A minibinder against the ATP synthase epsilon chain

The starting design was a 63-residue minibinder with two helices, modelled against the ATP synthase epsilon chain from Bdellovibrionota. All structures and binding changes described here were computed, and none was measured.

Target sequence: MASAFKLNLFTPKGVVIKDLECNDITIPTVRGEINILPEHTHILTELSTGILTAKTPMGTRHFSVTAGLCRVLKDTVTILSFTSERAEDIDLERAKSAKAKAHDRLSGKETLTDVDLIKFRRKMERAELRLRLANLK

Starting binder sequence: MTKKERKKRKRELVKLLQELQKQFLQQAREMYSGNPEEKERQERKINRRFAIYMAEVLDDDYQ

Predicted complex (target, then binder):
Amino acid sequence: MASAFKLNLFTPKGVVIKDLECNDITIPTVRGEINILPEHTHILTELSTGILTAKTPMGTRHFSVTAGLCRVLKDTVTILSFTSERAEDIDLERAKSAKAKAHDRLSGKETLTDVDLIKFRRKMERAELRLRLANLK
Amino acid sequence: MTKKERKKRKRELVKLLQELQKQFLQQAREMYSGNPEEKERQERKINRRFAIYMAEVLDDDYQ
Repeated sequence: MASAFKLNLFTPKGVVIKDLECNDITIPTVRGEINILPEHTHILTELSTGILTAKTPMGTRHFSVTAGLCRVLKDTVTILSFTSERAEDIDLERAKSAKAKAHDRLSGKETLTDVDLIKFRRKMERAELRLRLANLK
Repeated sequence: MTKKERKKRKRELVKLLQELQKQFLQQAREMYSGNPEEKERQERKINRRFAIYMAEVLDDDYQ
């Protein structure tokens, strides 16, 4: 059996996954996408928004992550993200609807405040990430 | 999930955040030891980021 490590992924609201046995993890970070293999050196880094990919003995799993932190220490990868979703939990129709609503607000029939502009850009980004995640099986 | 399980997980997450913050601060202090201005800038960024995350952990949106 190949060397493995465990993935723990948390958000402020709770545990997304804990003790997931992995052979390979690809993580979006502010310094670019990094690939973590067993027996990797100690790493402390910041996440960027994107897709975390974990190759497990049972197959490949995908998770969204946003602003957050990653620690690789010995046999454990710990991810703290503000939001995170499993690919299998995505409600595709809700994500499509949310994207359409945000697009309509951003395309500007009404003048938006700076606060609203940021709000709807974030809603658009989240919806696009969820759609991208849903297309990964 | 029960209230007891949620409260325990919250405590565990708080402890993890505190430990991670110490580790990130230590790394920044070592990485930027020769550049005091950049070290202080990085420490402020780290402290702000953890404060925001901690506030979210402690502020249950379903209060």

Both helices lay across the target's strands and the adjoining loops. Along helix 1, binder R9 rested on target V15, L13 and L16 on target F10, L17 on target L80, and L20 on target R71 and L80. Further on, binder F24 covered target L44, T45 and L69, while Q23 hydrogen-bonded to target R71 and Q27 to the backbone of target L44.

On helix 2, binder R49 formed a salt bridge with target E46 and, with F50, lay against target L69. Binder Y53 reached across target T11, P12 and L80 to F82. Binder I52 met target F82, E56 and V57 met target P12, and D61 in the tail paired with target K13. Each round was compared with the reference, meaning the best design up to that point.

Round 1. For the L20Q variant, predicted affinity rose relative to the starting design. The binder's leucine, in helix 1, had leaned on target R71 and L80, whereas the glutamine lay against target F10, and the whole pose shifted. Binder L13 moved from target F10 to G14, and binder F24 left target T45 and gained C70 and R71. Binder Q27 lost its bond to the backbone of target L44. Glutamine is unbranched near its base and has a neutral polar tip, which may suit a spot between an aromatic ring and an arginine, although the benefit could also have come from the reseated helix. L20Q became part of the reference.

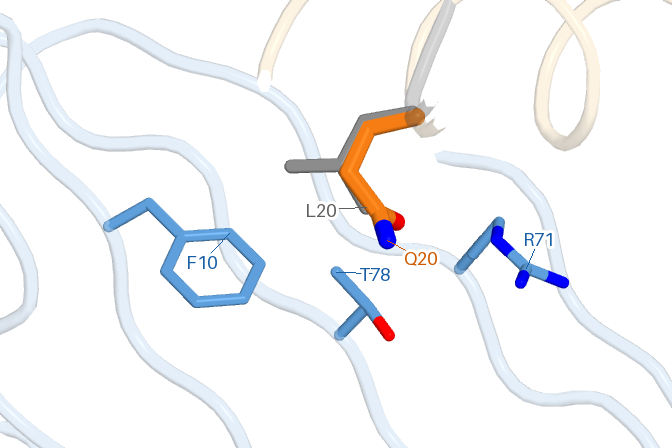
L20Q near target F10, R71 and T78, with the old binder laid onto the new pose, the old side chain in gray, the new one in orange and target residues in blue. The close-ups each come from a single predicted structure, whose polar contacts are dashed; the description keeps to bonds found in a majority of the models.

Round 2. The model suggested that K45T left affinity about where it was. Binder K45, in helix 2, had both touched target E46 and formed a salt bridge with it. Threonine kept the touch without the charge pairing. The bridge therefore seemed to be worth little, as is common where water competes for both charges. The reference kept its lysine.

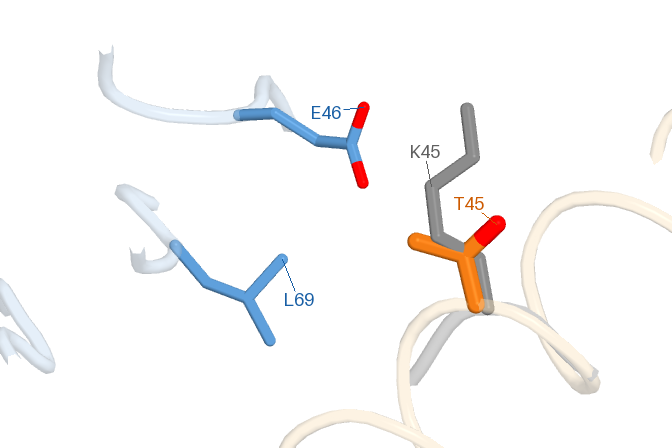
Binder mutation K45T with target E46 and L69.

Round 3. The binder was altered by Y53L, and its predicted grip tightened. In the reference, this helix 2 tyrosine had lain on target P12, L80, S81 and F82 and made hydrogen bonds to the nearby target backbone. Leucine gave up those bonds but held on to the nonpolar P12, L80 and F82. Elsewhere, binder F24 traded target T78 for L80, binder I46 reached target L69, and binder I52 reached target F82. A compact hydrophobic side chain probably let the helix settle more snugly, with no hydroxyl to bury. Y53L was carried forward with L20Q.

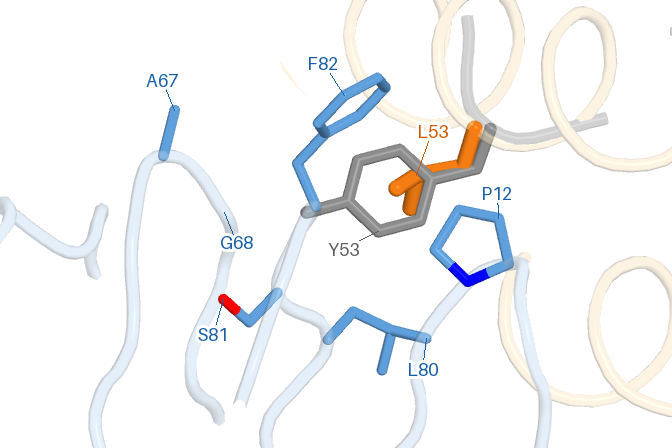
Y53L among target P12, A67, G68, L80, S81 and F82.

Round 4. With L17S + F24W + Q27D, computed affinity fell sharply. No reliable pose emerged, so only the old contacts of these helix 1 residues could be read. Binder L17 had only grazed target L80, but F24 had sat among target L44, L69, C70, R71 and L80. Binder Q27 had bonded to target R71 and to the backbone of target I43 and V72. Tryptophan may have been too large, and aspartate is shorter than glutamine and cannot donate hydrogen bonds, but the loss could not be assigned to any one mutation. The set was dropped.

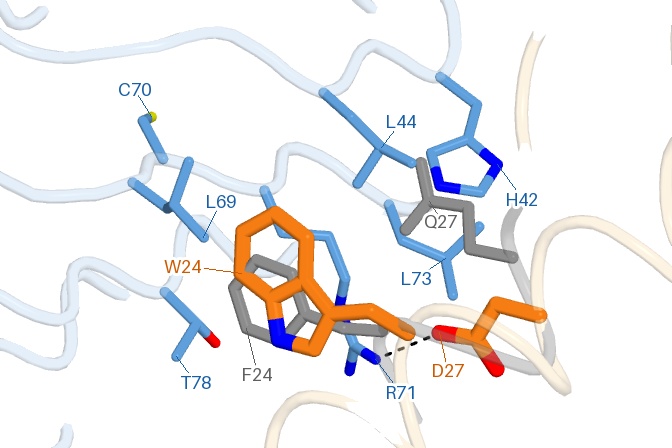
F24W and Q27D with target residues including L44, L69, C70, R71 and L73.

Round 5. According to the model, N35D left affinity essentially unchanged. Position 35 lay in the loop between the binder's helices, and neither asparagine nor aspartate made a lasting contact with the target. A new negative charge away from the interface apparently mattered little. The reference stayed as it was.

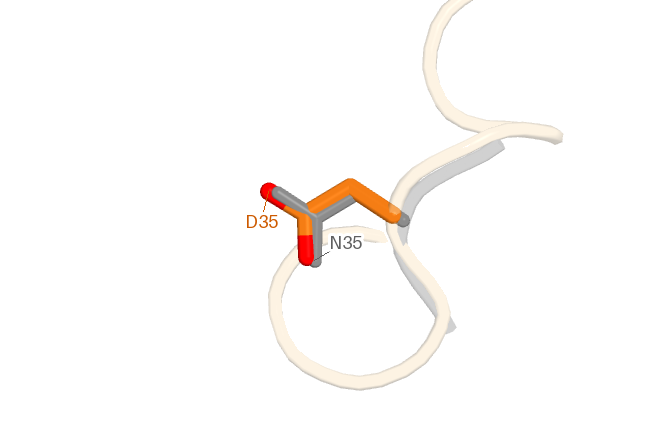
N35D, with no target residue close enough to be drawn.

Round 6. Q20K was introduced, and the binder's modelled hold loosened greatly. The glutamine had rested on target F10, while the lysine variant could not be placed with confidence. Position 20 sat close to target R71, so repulsion between positive charges was a plausible cause, as was the cost of partly burying a charge. Q20 was retained.

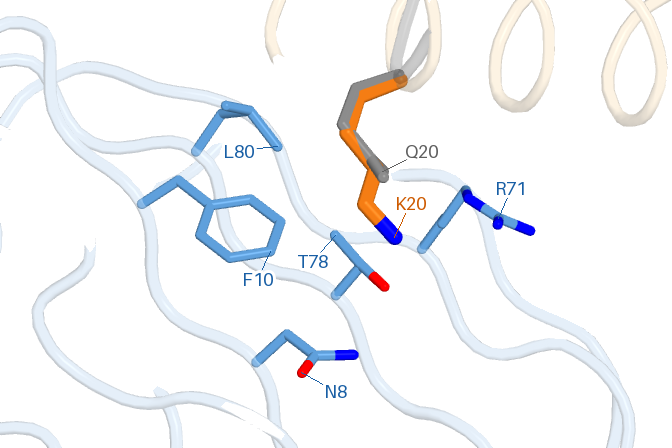
Q20K laid onto the earlier design's pose, near target N8, F10, R71, T78 and L80.

Round 7. For R9Y, predicted affinity dropped far below that of the reference. Binder R9, early in helix 1, had hydrogen-bonded to the backbone of target K13. Tyrosine also bonded there and added contact with target G14, while binder F24 picked up target T78. These contacts did not explain the loss, and they showed that touching more of the target need not improve a design. The arginine stayed.

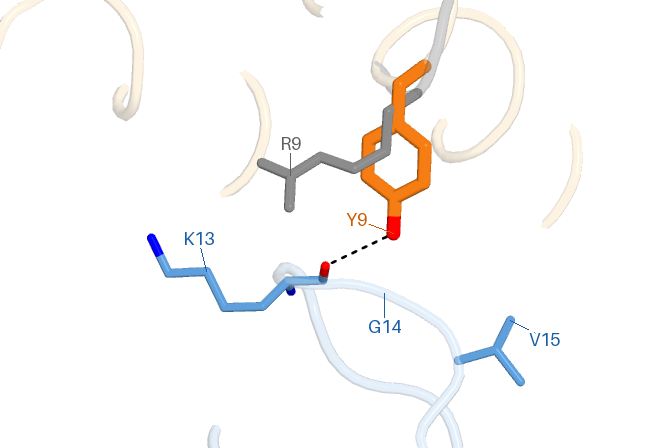
R9Y beside target K13, G14 and V15.

Round 8. The model put affinity with K45R at roughly its previous level. The binder's lysine had lain against target E46. Arginine did the same, and also touched target T45 and bonded to the backbone of target L44. With threonine, lysine and arginine all faring alike, binder position 45 looked like a tolerant site where extra polar contacts earned little. The mutation was not adopted.

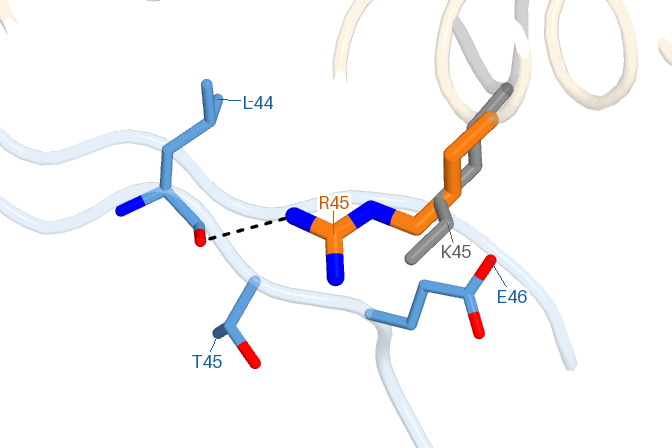
Binder mutation K45R with target L44, T45 and E46.

Round 9. The binder received F24Y, which greatly weakened its predicted grip. Tyrosine kept the phenylalanine's contacts with target L44, L69, C70, R71 and L80 and added hydrogen bonds to the backbone of target L69 and T78. Binder I46 lost touch with target L69. The only chemical difference was a hydroxyl, so the likely reading was that burying it in a close-fitting, largely nonpolar site cost more than its bonds returned. F24 remained in the reference.

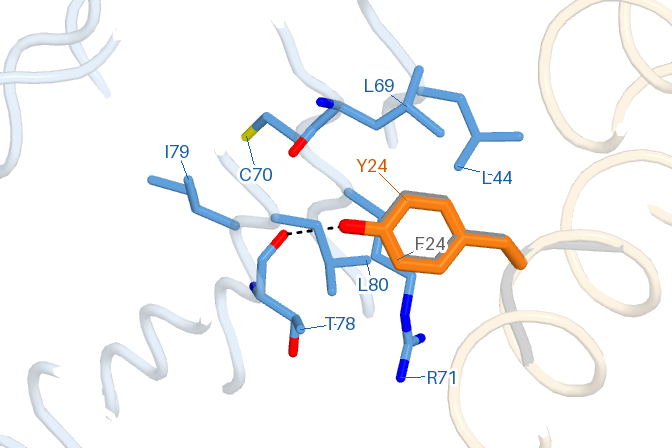
F24Y among target L44, L69, C70, R71, T78, I79 and L80.

Round 10. For L16M + M31V + I46L, computed affinity fell steeply. Methionine at binder position 16 still met target F10, and leucine at 46 still met target L69. Binder M31, late in helix 1, had reached target I43 and L44, but the shorter valine made no stable contact. Binder Q27 also lost its bond to target R71, and binder R49 came away from target A67 and G68. The lost reach at 31 was one possible cause, though the three mutations were not tested separately. None was kept.

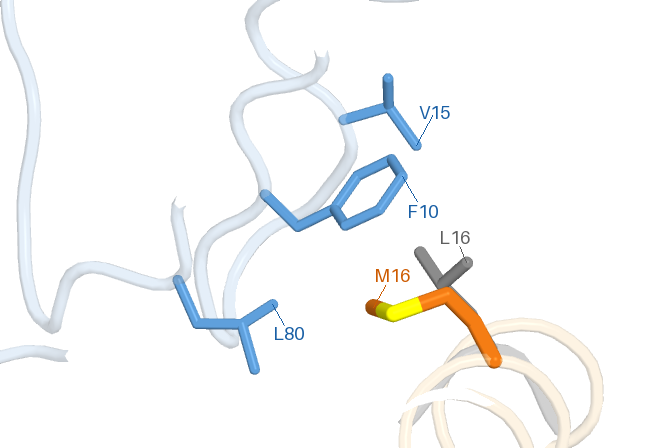
L16M with target F10, V15 and L80.

Round 11. The model indicated that R9I left affinity much lower than before. The variant had no dependable pose, and isoleucine has no polar group with which to repeat the arginine's bond to the backbone of target K13. Since tyrosine had made such a bond and still fared badly, the bond alone could not be the explanation. Arginine's charge or its long, flexible reach may have been what mattered. The reference was unchanged.

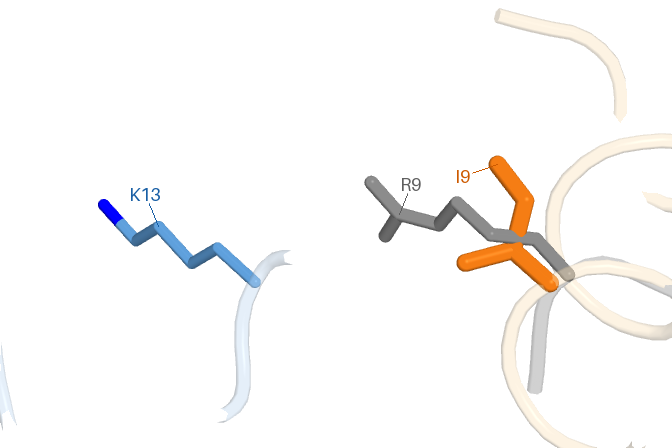
R9I laid onto the earlier design's pose, next to target K13.

Round 12. The binder was changed by L16I + F24M + M31R, and its expected hold became far weaker. The model found no convincing placement for it. All three original residues had made nonpolar contacts: binder L16 with target F10, F24 with the site around target L69, and M31 with target I43 and L44. The mutations respectively moved a branch closer to the backbone, removed a flat ring and put a charge by a hydrophobic patch. Any of these could have done harm, and all were discarded.

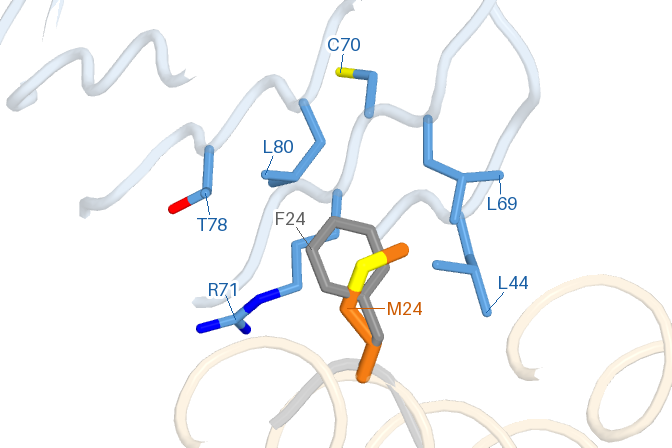
F24M laid onto the earlier design's pose, among target L44, L69, C70, R71, T78 and L80.

Round 13. With L17M + Q20F + I46L, predicted affinity fell a long way. Binder M17 made fuller contact with target L80 than the leucine had, but F20 left target F10 for L69, R71 and T78. Binder L46 lost target L69 and only brushed target E46. The pose shifted, with binder L13 returning to target F10 and binder F24 exchanging target C70 and R71 for T45. This partly undid the rearrangement of round 1. A bulky ring at 20 may have displaced F24, although its effect was not isolated. The reference stood.

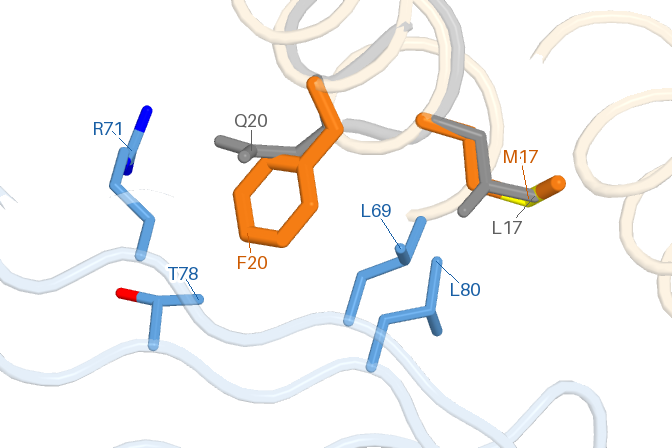
Q20F and L17M near target L69, R71, T78 and L80, with the old binder laid onto the new pose.

Round 14. The model suggested that F24W + M31L + V57A left affinity far lower. There was no trustworthy pose from which to read new contacts. Besides enlarging the binder's ring at 24, the set shortened the side chains that had met target I43 and L44 (binder M31) and target P12 (binder V57, in helix 2). F24W was shared with round 4, which made crowding at that site a reasonable suspicion, but it was never tried alone. These mutations were set aside.

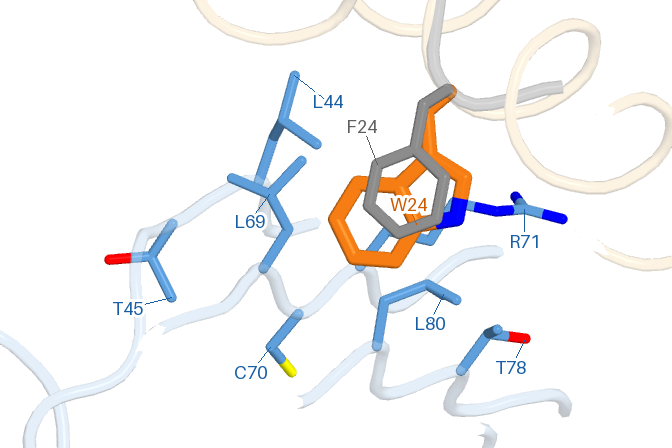
F24W laid onto the earlier design's pose, with target residues including L44, L69, C70, R71 and L80.

Round 15. The binder was altered by L16A, and its modelled grip loosened. Leucine had lain against the ring of target F10, which alanine could scarcely reach. Binder L17 moved onto target F10 and binder F24 gained target T78, but this evidently did not make up for the missing hydrophobic cover. L16 was kept.

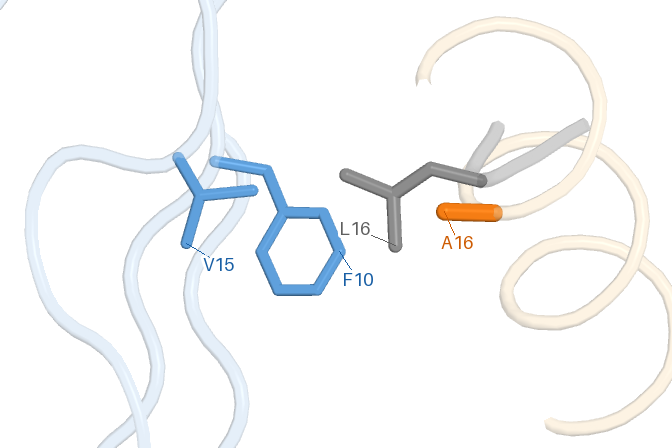
L16A with target F10 and V15.

Round 16. For L16F, computed affinity fell heavily. The phenylalanine still met target F10, and binder R49 gained a salt bridge with target E46. However, binder L13 lost target G14, Q20 lost target F10, and L53 lost target L80. The larger ring seemed to prop its neighbours away from the surface. Taken with alanine, this pointed to a need for leucine's intermediate size, and the reference was left alone.

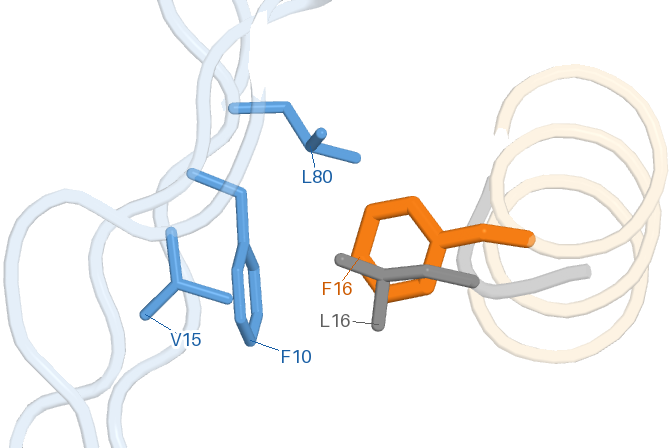
L16F with target F10, V15 and L80.

Round 17. In the model, F24I left affinity far below the reference. The variant gave no credible pose. Isoleucine is hydrophobic, but it is shorter and branches at its base, and it probably could not span target L44, L69, C70, R71 and L80 as the flat ring had. Together with the tyrosine result, this suggested that the site depended on both shape and nonpolar character. F24 stayed.

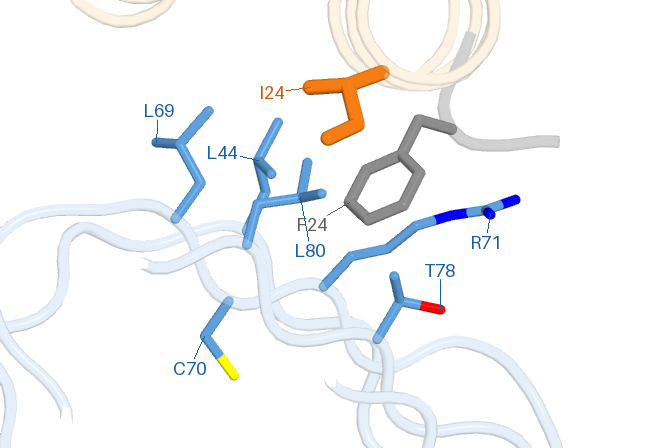
F24I laid onto the earlier design's pose, among target L44, L69, C70, R71, T78 and L80.

Round 18. The binder was altered by Q23E + I52K + E56A, and its predicted grip tightened. In helix 1, the hydrogen bond from binder Q23 to target R71 became a salt bridge from E23. In helix 2, K52 made only slight contact with target F82, where isoleucine had rested, and A56 kept the glutamate's contacts with target P12 and F82. Binder Y62, in the tail, newly settled on those same target residues and bonded to the backbone of F82. The charge pairing may have helped, as may the removal of an acid from a nonpolar patch and the room made for Y62, but their shares could not be separated. All three mutations were kept.

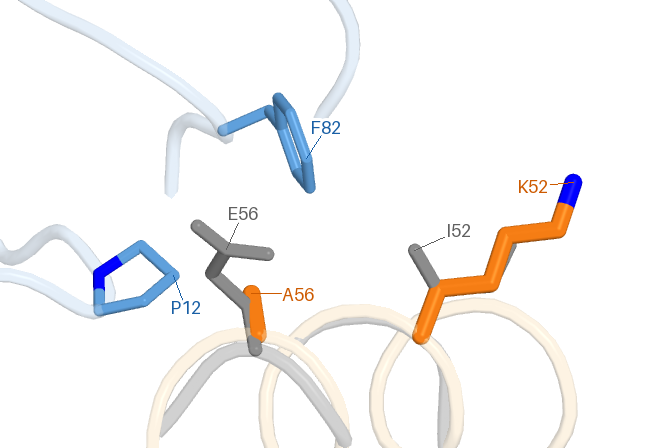
E56A and I52K with target P12 and F82.

The best design overall was that of round 18, carrying L20Q + Q23E + I52K + Y53L + E56A. It was predicted to bind far better than the starting design, and its interface was modelled with confidence.

Final binder sequence: MTKKERKKRKRELVKLLQEQQKEFLQQAREMYSGNPEEKERQERKINRRFAKLMAAVLDDDYQ

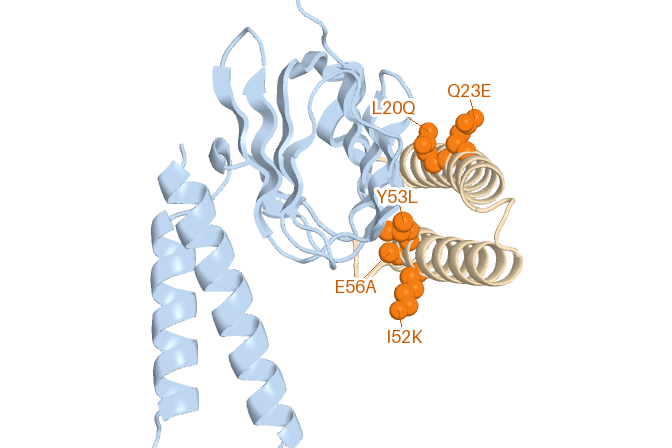
The whole final complex, with the target in pale blue, the binder in pale orange and the side chains that differ from the start as orange spheres.

The predictions favored a binder with closely fitted nonpolar side chains on three parts of this target. The site formed by target L44, L69, C70, R71 and L80 preferred phenylalanine at binder position 24. Target F10 was best served by leucine at 16 with neutral glutamine at 20. The patch of target P12, L80 and F82 preferred leucine to tyrosine at 53, and in the final design it was also covered by binder A56, V57 and Y62. Binder M31, I46 and F50 added hydrophobic contact, though none was tested alone.

Among polar residues, the predictions favored keeping arginine at binder position 9, by the backbone of target K13. The best design also met target R71 with binder E23 and Q27, both of which were examined only in combinations. Binder positions 35 and 45 tolerated the changes tried. The things to avoid, on these predictions, were a hydroxyl or a branched aliphatic side chain at 24, a much smaller or larger residue at 16, a positive charge at 20, and tyrosine or isoleucine at 9. Extra hydrogen bonds were a poor guide to predicted affinity, and the fit of each side chain appeared to matter more.